Docking a helix against a peroxiredoxin's active-site edge

The target is a thioredoxin-dependent peroxiredoxin from Synechococcales, an enzyme of the family that uses a reactive cysteine to break down peroxides. The sequence used here may be one domain of a longer protein: MSLDIGEKIPYFSLADQEGKQRSNKDIKGKPLVLFFYPKDDTPGCTAEACGFRDKYDLFQIFGAVVWGVSNDSQDSHRKFADKNKLPFPLLCDEDNSLRKQFGVPKVLGLIDGRVTFIMDSEGIIRYVFNDLLNGPQHVTEALRVLENIR

The patch to be covered is awkward because it mixes two kinds of surface. Part of it is greasy: Leu108, Leu110, Ile111, Leu132 and Leu133 of the target sit on loops, with Pro38, Pro43 and Pro136 nearby. Threaded among them are polar features, namely Thr42, the exposed backbone of Gly44, the positive charges of Lys39 and Arg114, and Asn134. A binder has to bury the greasy parts without leaving the polar ones unsatisfied.

The starting binder is a small protein of 67 residues: SLKEIVAILKVIRPIVKAEKERVQKIYDAHPDDNDILKPLDFLYISEDFLTKLIAKLNEEIARRENQ

This is the structural model for those sequences.
Amino acid sequence: MSLDIGEKIPYFSLADQEGKQRSNKDIKGKPLVLFFYPKDDTPGCTAEACGFRDKYDLFQIFGAVVWGVSNDSQDSHRKFADKNKLPFPLLCDEDNSLRKQFGVPKVLGLIDGRVTFIMDSEGIIRYVFNDLLNGPQHVTEALRVLENIR
Amino acid sequence: SLKEIVAILKVIRPIVKAEKERVQKIYDAHPDDNDILKPLDFLYISEDFLTKLIAKLNEEIARRENQ
């Protein structure tokens, strides 16, 4: 079962594409958009990540932190971020432990799902959006939620 | 049998790959068209699923042959 609305997210710390450790304890007082995506460089994941990039100014206006998560390597994340000029961290969840902590199940037992969690400034989950085949909609849903939790 | 299932999947996977490549060309000509993006992404996910399923079944076949 996925973590759900009203739950406080657990402590985590993972390296991003540049090897920098990113932890939810370091963003205290800021909303967090944490988007889990299946795999670097696929069209759906590229459209999703680029959608977050294209609307990044709006996320910054809300004071929100945006982090992407997949089980791709640091090198894969670095190349994906460089190619698409992504301005936010991609967390390296190579063993799927963060995905497991958040309860993001595999689709059909084998495919990593596409799920976005939106947390308020206290780390409480305010919305969970789960849609494998509509990557760009995750951006729309995150902005809608952030507007409403202000 | 598991070997027969793997053989079928190995026939299906290149068909999915070929359709993925065809739709990719259409998407490249009309980027940001979500009516093309969704089926294209489905084809990418389907190819990945088939690859992972074949690998998982081959592992199980090998395990049973070592008994």

Its second helix does the work at this site. Binder residues Leu37, Leu40 and Tyr44 lie against target Pro43, while Phe42 touches Leu133. Ile45 sits by Ile111 and Leu132, and further along the helix Asp48, Phe49, Lys52 and Leu53 cover the stretch from Leu108 to Ile111. Among all this, Asp41 makes a hydrogen bond to the backbone of Gly44 and a salt bridge with Arg114. Structures and outcomes alike are computed: each verdict below condenses how a structure prediction model sees the interface, and none comes from a laboratory.

The first mutant changes aspartate 41 to glutamate. What this replacement does to binding, relative to the starting design, is predicted to be an improvement, so it becomes the current lead. Aspartate already bonds to the Gly44 backbone and pairs with Arg114. Glutamate keeps both interactions and adds a hydrogen bond to target Thr42 and contact with Leu133. The two side chains carry the same charge, so the likely advantage is length: one extra carbon lets the acid touch more of the target.

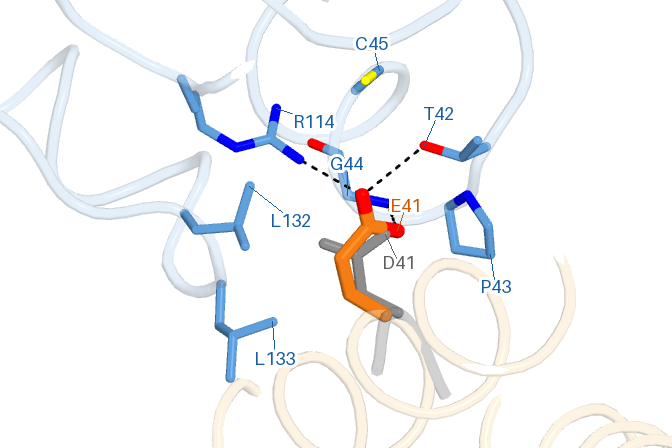
Close-up of aspartate 41 to glutamate, with the old side chain in gray, the new one in orange, and target residues including Thr42, Gly44, Arg114 and Leu133 in blue. In every panel, a dashed line is a polar contact in that particular model; the discussion ignores those that don't recur across predictions.

Next, aspartate 48 becomes asparagine. With this replacement, the complex is predicted to be far less stable, and the lead stays as it was. Position 48 is further along the helix, where aspartate touches target Ile111. Asparagine still touches it, and nearby Lys52 even gains a hydrogen bond to the backbone of Leu110. On the other side of the ledger, Glu41 loses its bond to Thr42. Asparagine is close to aspartate in size but has no charge, which may contribute, though the contacts do not really account for so large a drop.

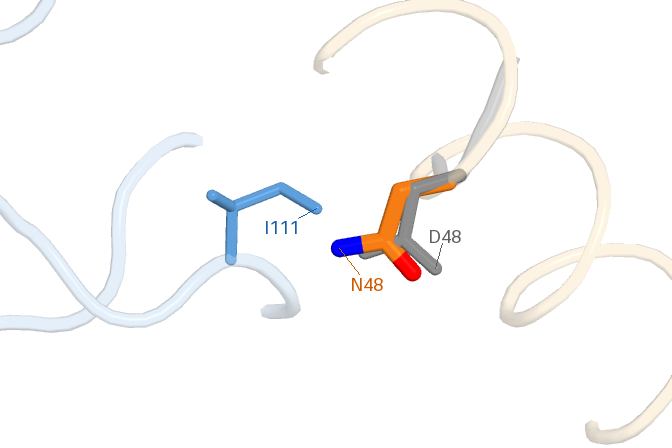
Close-up of aspartate 48 to asparagine, shown beside target Ile111.

The next mutant turns glutamate 41 into glutamine. It is predicted to bind much less strongly than the current lead, which is kept. Glutamate 41 holds Thr42, the Gly44 backbone and Arg114, and rests against Leu133. With glutamine, the model no longer settles on a placement it trusts, so there are no new contacts to compare. Glutamine is nearly the same size but neutral, which suggests that the negative charge facing Arg114 matters a great deal.

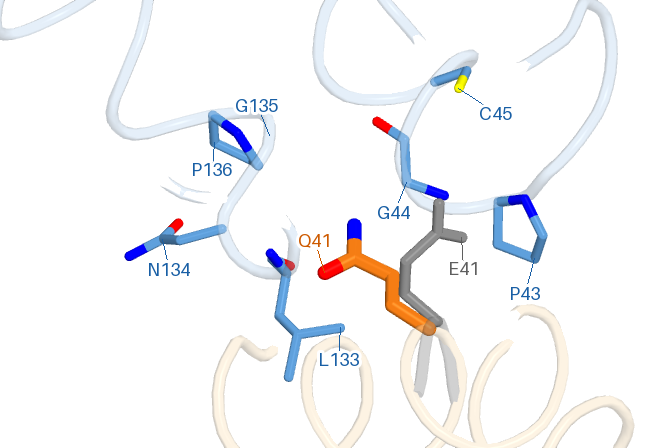
Close-up of glutamate 41 to glutamine, with the variant laid onto the earlier design's pose, near target residues including Pro43, Gly44, Cys45 and Leu133.

The same position is then changed from glutamate 41 to arginine. The predicted effect on binding, relative to the current lead, is a large reduction, and the lead does not change. Again the model gives no placement worth trusting, so the interactions of the glutamate cannot be traced one by one. The simplest inference is charge: arginine puts a positive group where the lead has a negative one, close to the target's own Arg114.

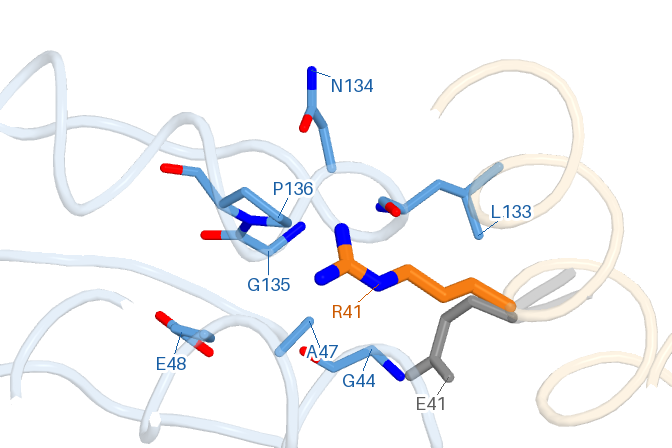
Close-up of glutamate 41 to arginine, with the variant laid onto the earlier design's pose, near target residues including Gly44, Ala47, Glu48 and Leu133.

Now tyrosine 44 is replaced by methionine. Assuming the binder acquires methionine here, the complex is expected to be far less stable, so the lead is retained. Tyrosine 44 rests on target Thr42 and Pro43, and methionine touches the same two residues. The listed losses are elsewhere: Glu41 gives up its hydrogen bond to Thr42 and its contact with Gly44, and Leu53 lets go of Leu110. Methionine is greasy but lacks an aromatic ring, and that ring may be what holds this part of the interface in order.

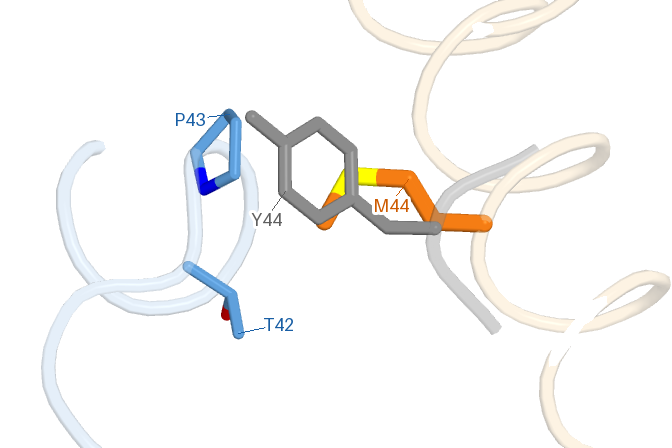
Close-up of tyrosine 44 to methionine, shown beside target Thr42 and Pro43.

In the following mutant, isoleucine 45 becomes tyrosine. It is predicted to bind much less strongly, and the lead stands. On paper the new side chain does more than the old one. Isoleucine touches target Ile111 and Leu132; tyrosine keeps both, reaches Pro38 and adds a hydrogen bond to Arg114. Yet Glu41 loses its bond to Thr42. Tyrosine is much bulkier than isoleucine, so it may be crowding its surroundings, and the extra contacts do not appear to pay for that.

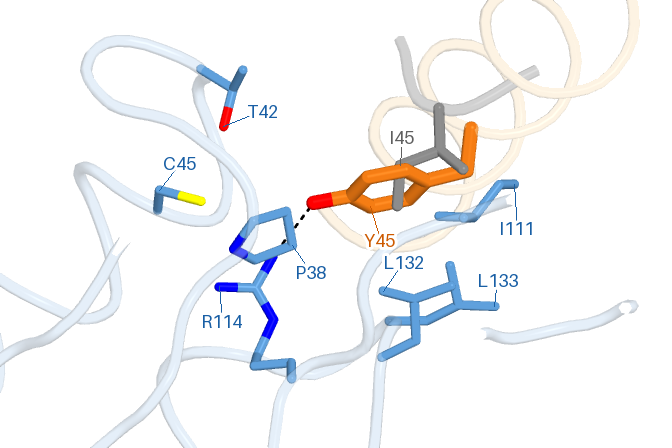
Close-up of isoleucine 45 to tyrosine, near target residues including Pro38, Ile111, Arg114 and Leu132.

Position 48 comes up again, this time as aspartate 48 to tyrosine. What this does to predicted binding, relative to the current lead, is essentially nothing, and the lead is not replaced. Aspartate touches target Ile111; tyrosine does too, and also lies against Lys39. Binder Lys52 ends up near the target's Lys106, a pairing of like charges that is unlikely to help. Tyrosine is as uncharged as asparagine, so loss of charge alone cannot explain the asparagine result. Tyrosine's large aromatic surface may make up for the missing acid.

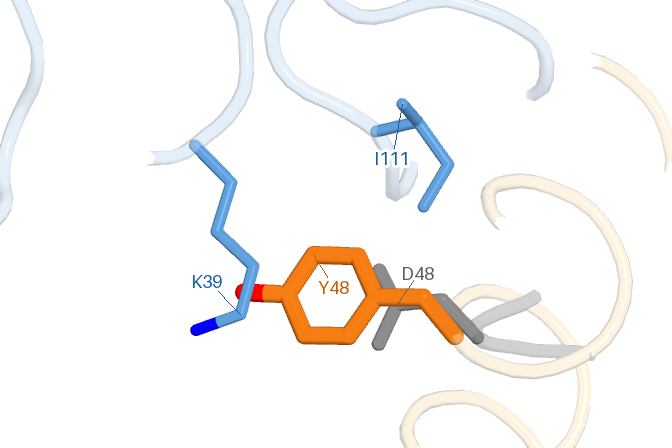
Close-up of aspartate 48 to tyrosine, shown beside target Lys39 and Ile111.

The next replacement is lysine 38 to isoleucine. With it, the complex is predicted to be more stable than before, and this mutant becomes the current lead, now carrying Glu41 and Ile38. Lysine 38 touches Leu133 and Asn134 of the target, and isoleucine touches the same pair. What changes is the character of the contact. A greasy side chain probably suits Leu133 better than one with a charged end.

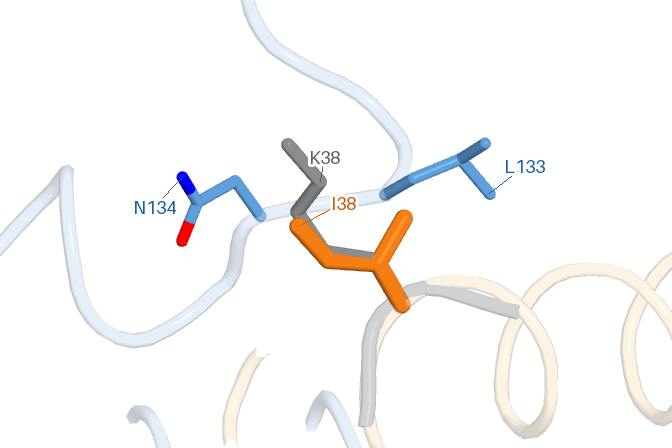
Close-up of lysine 38 to isoleucine, shown beside target Leu133 and Asn134.

On this new background, leucine 37 becomes methionine. The mutant is predicted to bind about as strongly as the current lead, which is kept. Leucine 37 sits against target Pro43 and Pro136. Methionine holds on to both and also reaches Gly44 and Ala47, while neighboring Asn34 loses a hydrogen bond to the target's Asn134. Both side chains are greasy and of similar size, which fits a result this flat.

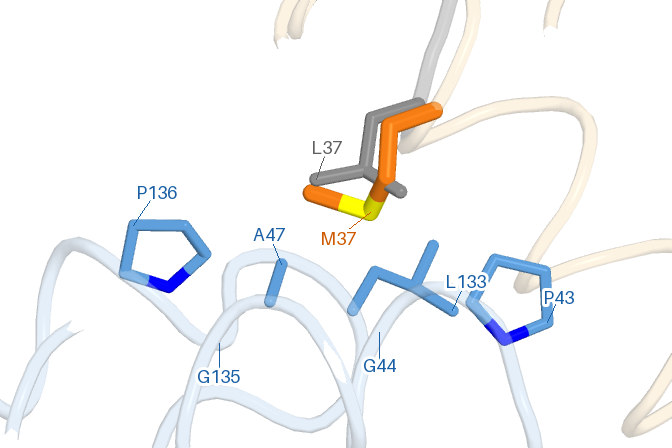
Close-up of leucine 37 to methionine, near target residues including Pro43, Gly44, Ala47 and Pro136.

Then glutamate 41 goes back to aspartate, now with Ile38 in place. The predicted effect on binding is a large reduction, so the lead keeps its glutamate. Aspartate retains the bond to the Gly44 backbone and the salt bridge with Arg114, but the hydrogen bond to Thr42 and the contact with Leu133 disappear. Two interactions elsewhere go as well: Asn34 with target Asn134, and Asp48 with target Lys39. The charge is unchanged, so the shorter reach of aspartate is the likely weakness.

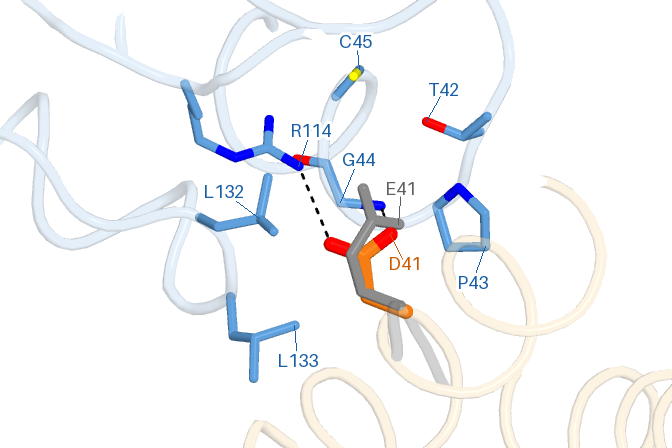
Close-up of glutamate 41 to aspartate in the design carrying isoleucine 38, near target residues including Thr42, Gly44, Arg114 and Leu133.

Asparagine 34, near the start of the helix, is next, replaced by leucine. Assuming this change, the complex should be about as stable as before, according to the prediction, and the lead stays put. Asparagine makes a hydrogen bond to the target's Asn134. Leucine cannot, but it rests on Pro136 instead. One polar interaction is exchanged for one greasy contact, and the two seem to be worth about the same here.

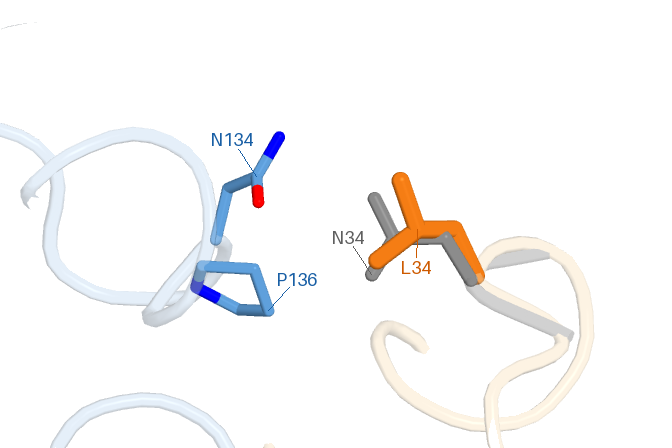
Close-up of asparagine 34 to leucine, shown beside target Asn134 and Pro136.

Isoleucine 45 is now changed to glutamate. The mutant is predicted to bind much less strongly than the current lead, which is unchanged. Glutamate still touches target Ile111 and Leu132, just as isoleucine does, but Glu41 once more loses its bond to Thr42. The likely trouble is polarity, since a charged side chain is a poor partner for two greasy ones.

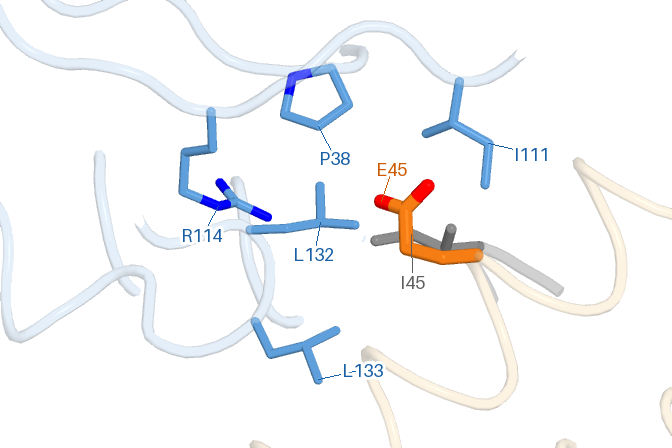
Close-up of isoleucine 45 to glutamate, near target residues including Pro38, Ile111, Arg114 and Leu132.

The following mutant carries two replacements, glutamate 41 to asparagine and alanine 55 to lysine. Together they are predicted to reduce binding plainly, and the lead remains. Asparagine 41 touches Gly44 and bonds to the backbone of Leu132 and Leu133, but the links to Thr42, the Gly44 backbone and Arg114 are gone. Position 55 has no steady contact with the target before or after. That makes the shorter, uncharged asparagine the likelier cause, though the pair is never separated.

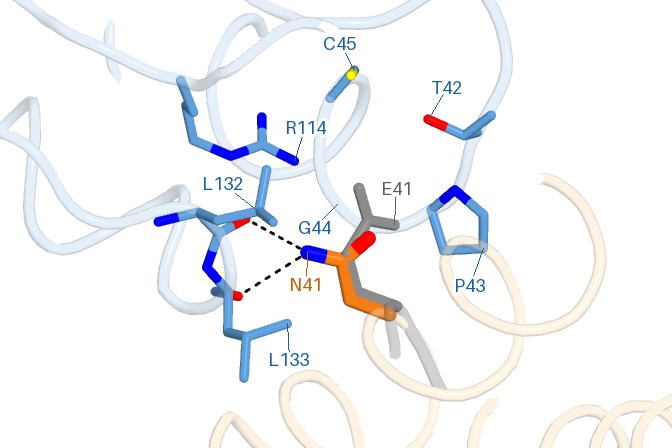
Close-up of glutamate 41 to asparagine, near target residues including Thr42, Gly44, Arg114 and Leu133.

Another double mutant combines isoleucine 38 to threonine with aspartate 48 to isoleucine. With both in place, the complex is expected to be about as stable as before, and the lead is kept. Threonine 38 makes only marginal contact with target Leu133 and loses Asn134. Isoleucine 48 gives up aspartate's salt bridge with Lys39 but still lies against Lys39 and Ile111. Some contacts shift elsewhere too. Smaller, more polar threonine may cost something that isoleucine 48 repays, but the pair cannot show whether that is so.

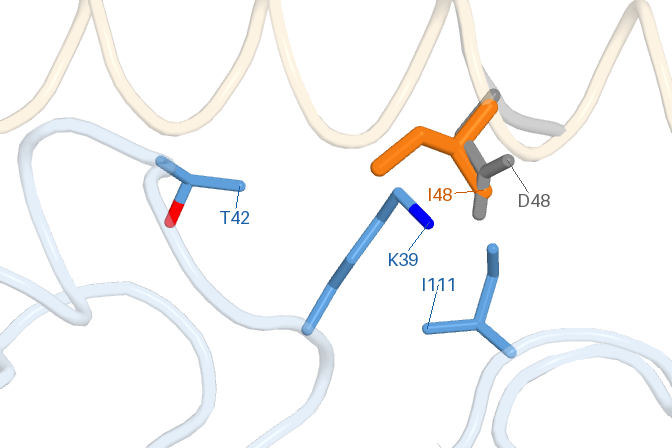
Close-up of aspartate 48 to isoleucine, near target Lys39, Thr42 and Ile111.

Next come asparagine 34 to leucine and isoleucine 45 to leucine, made together. The mutant is predicted to bind more strongly than the current lead and takes its place. Leucine 34 gives up the hydrogen bond to the target's Asn134 but rests on that residue and on Pro136. Leucine 45 keeps Leu132, leaves Ile111 and gains Pro38. Leucine 34 alone made no predicted difference on this same background, so the gain seems to need leucine 45, either by itself or in combination. Leucine 45 is not tested alone, so the question stays open.

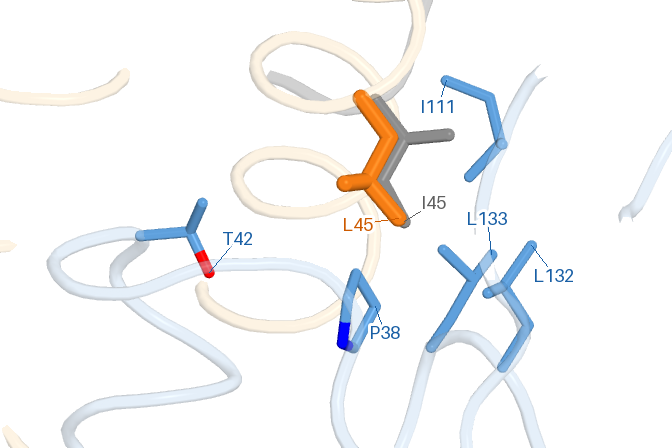
Close-up of isoleucine 45 to leucine, near target residues including Pro38, Ile111, Leu132 and Leu133.

On the updated lead, phenylalanine 42 becomes glutamate. What this does to predicted binding is essentially nothing, and the lead is unchanged. Phenylalanine 42 touches a single target residue, Leu133, and glutamate touches it too. Swapping an aromatic ring for a charged chain would usually be costly in a buried spot, so this position is probably not deeply buried.

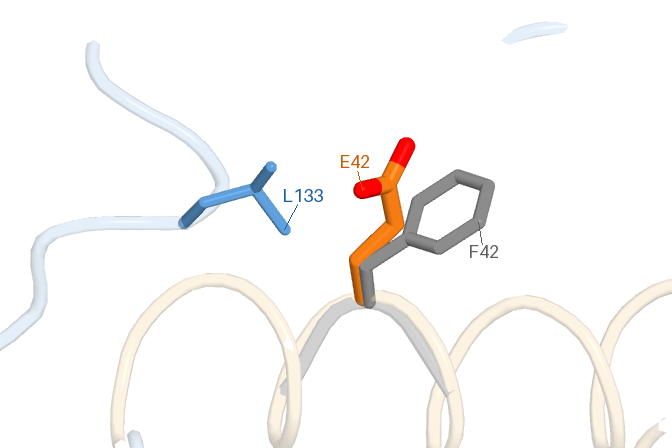
Close-up of phenylalanine 42 to glutamate, shown beside target Leu133.

Glutamate 41 to aspartate is then repeated on the updated lead. The complex is again predicted to be far less stable, and the lead holds. As before, aspartate keeps the Gly44 backbone bond and the Arg114 salt bridge but loses Thr42 and Leu133, and Asp48 loses its salt bridge with Lys39. The greasy changes at positions 34 and 45 do not appear to make up for the shorter acid.

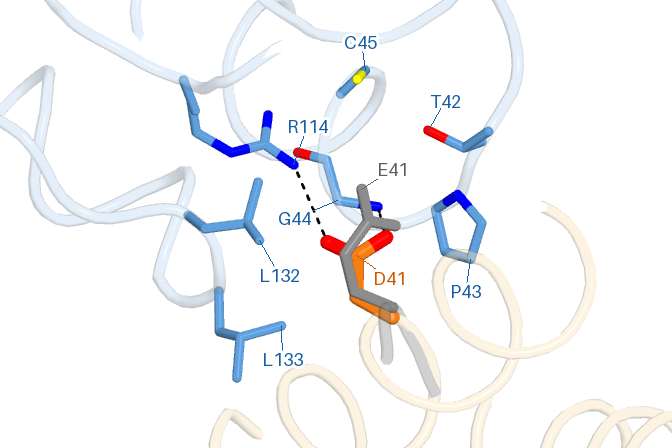
Close-up of glutamate 41 to aspartate in the design carrying leucines 34 and 45, near target residues including Thr42, Gly44, Arg114 and Leu133.

The best design overall therefore differs from the start at four positions: leucine 34, isoleucine 38, glutamate 41 and leucine 45. It is predicted to bind far better than the starting design, with a confidently modelled interface: SLKEIVAILKVIRPIVKAEKERVQKIYDAHPDDLDILIPLEFLYLSEDFLTKLIAKLNEEIARRENQ

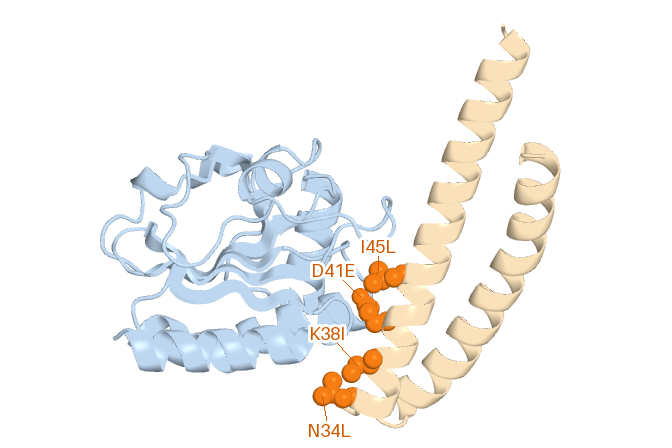
The whole complex of the best design, with the target in pale blue, the binder in pale orange, and the side chains that differ from the start as orange spheres.

What does this target want from a binder? Above all, the predictions favor glutamate at position 41. It seems to need both its negative charge, for Arg114, and its full length, to reach Thr42 and Leu133 while still bonding to the Gly44 backbone. Aspartate appears too short, and glutamine and arginine are predicted to fare very badly. Asparagine also does worse, though it was tested alongside a second change. The bond to Thr42 is a useful warning light: every mutant predicted to be worse that still has a trusted pose has lost it, though that may be a symptom rather than a cause.

Around that acid, the predictions favor a greasy frame. Position 45 wants a medium-sized greasy side chain facing Leu132; leucine is in the best design, though its own share of the gain is unproven, while bulky tyrosine and charged glutamate are best avoided. Position 44 favors tyrosine over methionine against Thr42 and Pro43. Position 38 does better with isoleucine than lysine beside Leu133, and position 37 accepts leucine or methionine against the prolines.

Other places are more forgiving. Position 34 takes asparagine or leucine, and position 42 takes phenylalanine or glutamate, with little predicted difference. Position 48, near Lys39 and Ile111, does well with aspartate and tolerates tyrosine, and perhaps isoleucine, but asparagine is one to avoid. For a site like this, the predictions favor settling the central acid first, then fitting greasy side chains of the right size around it.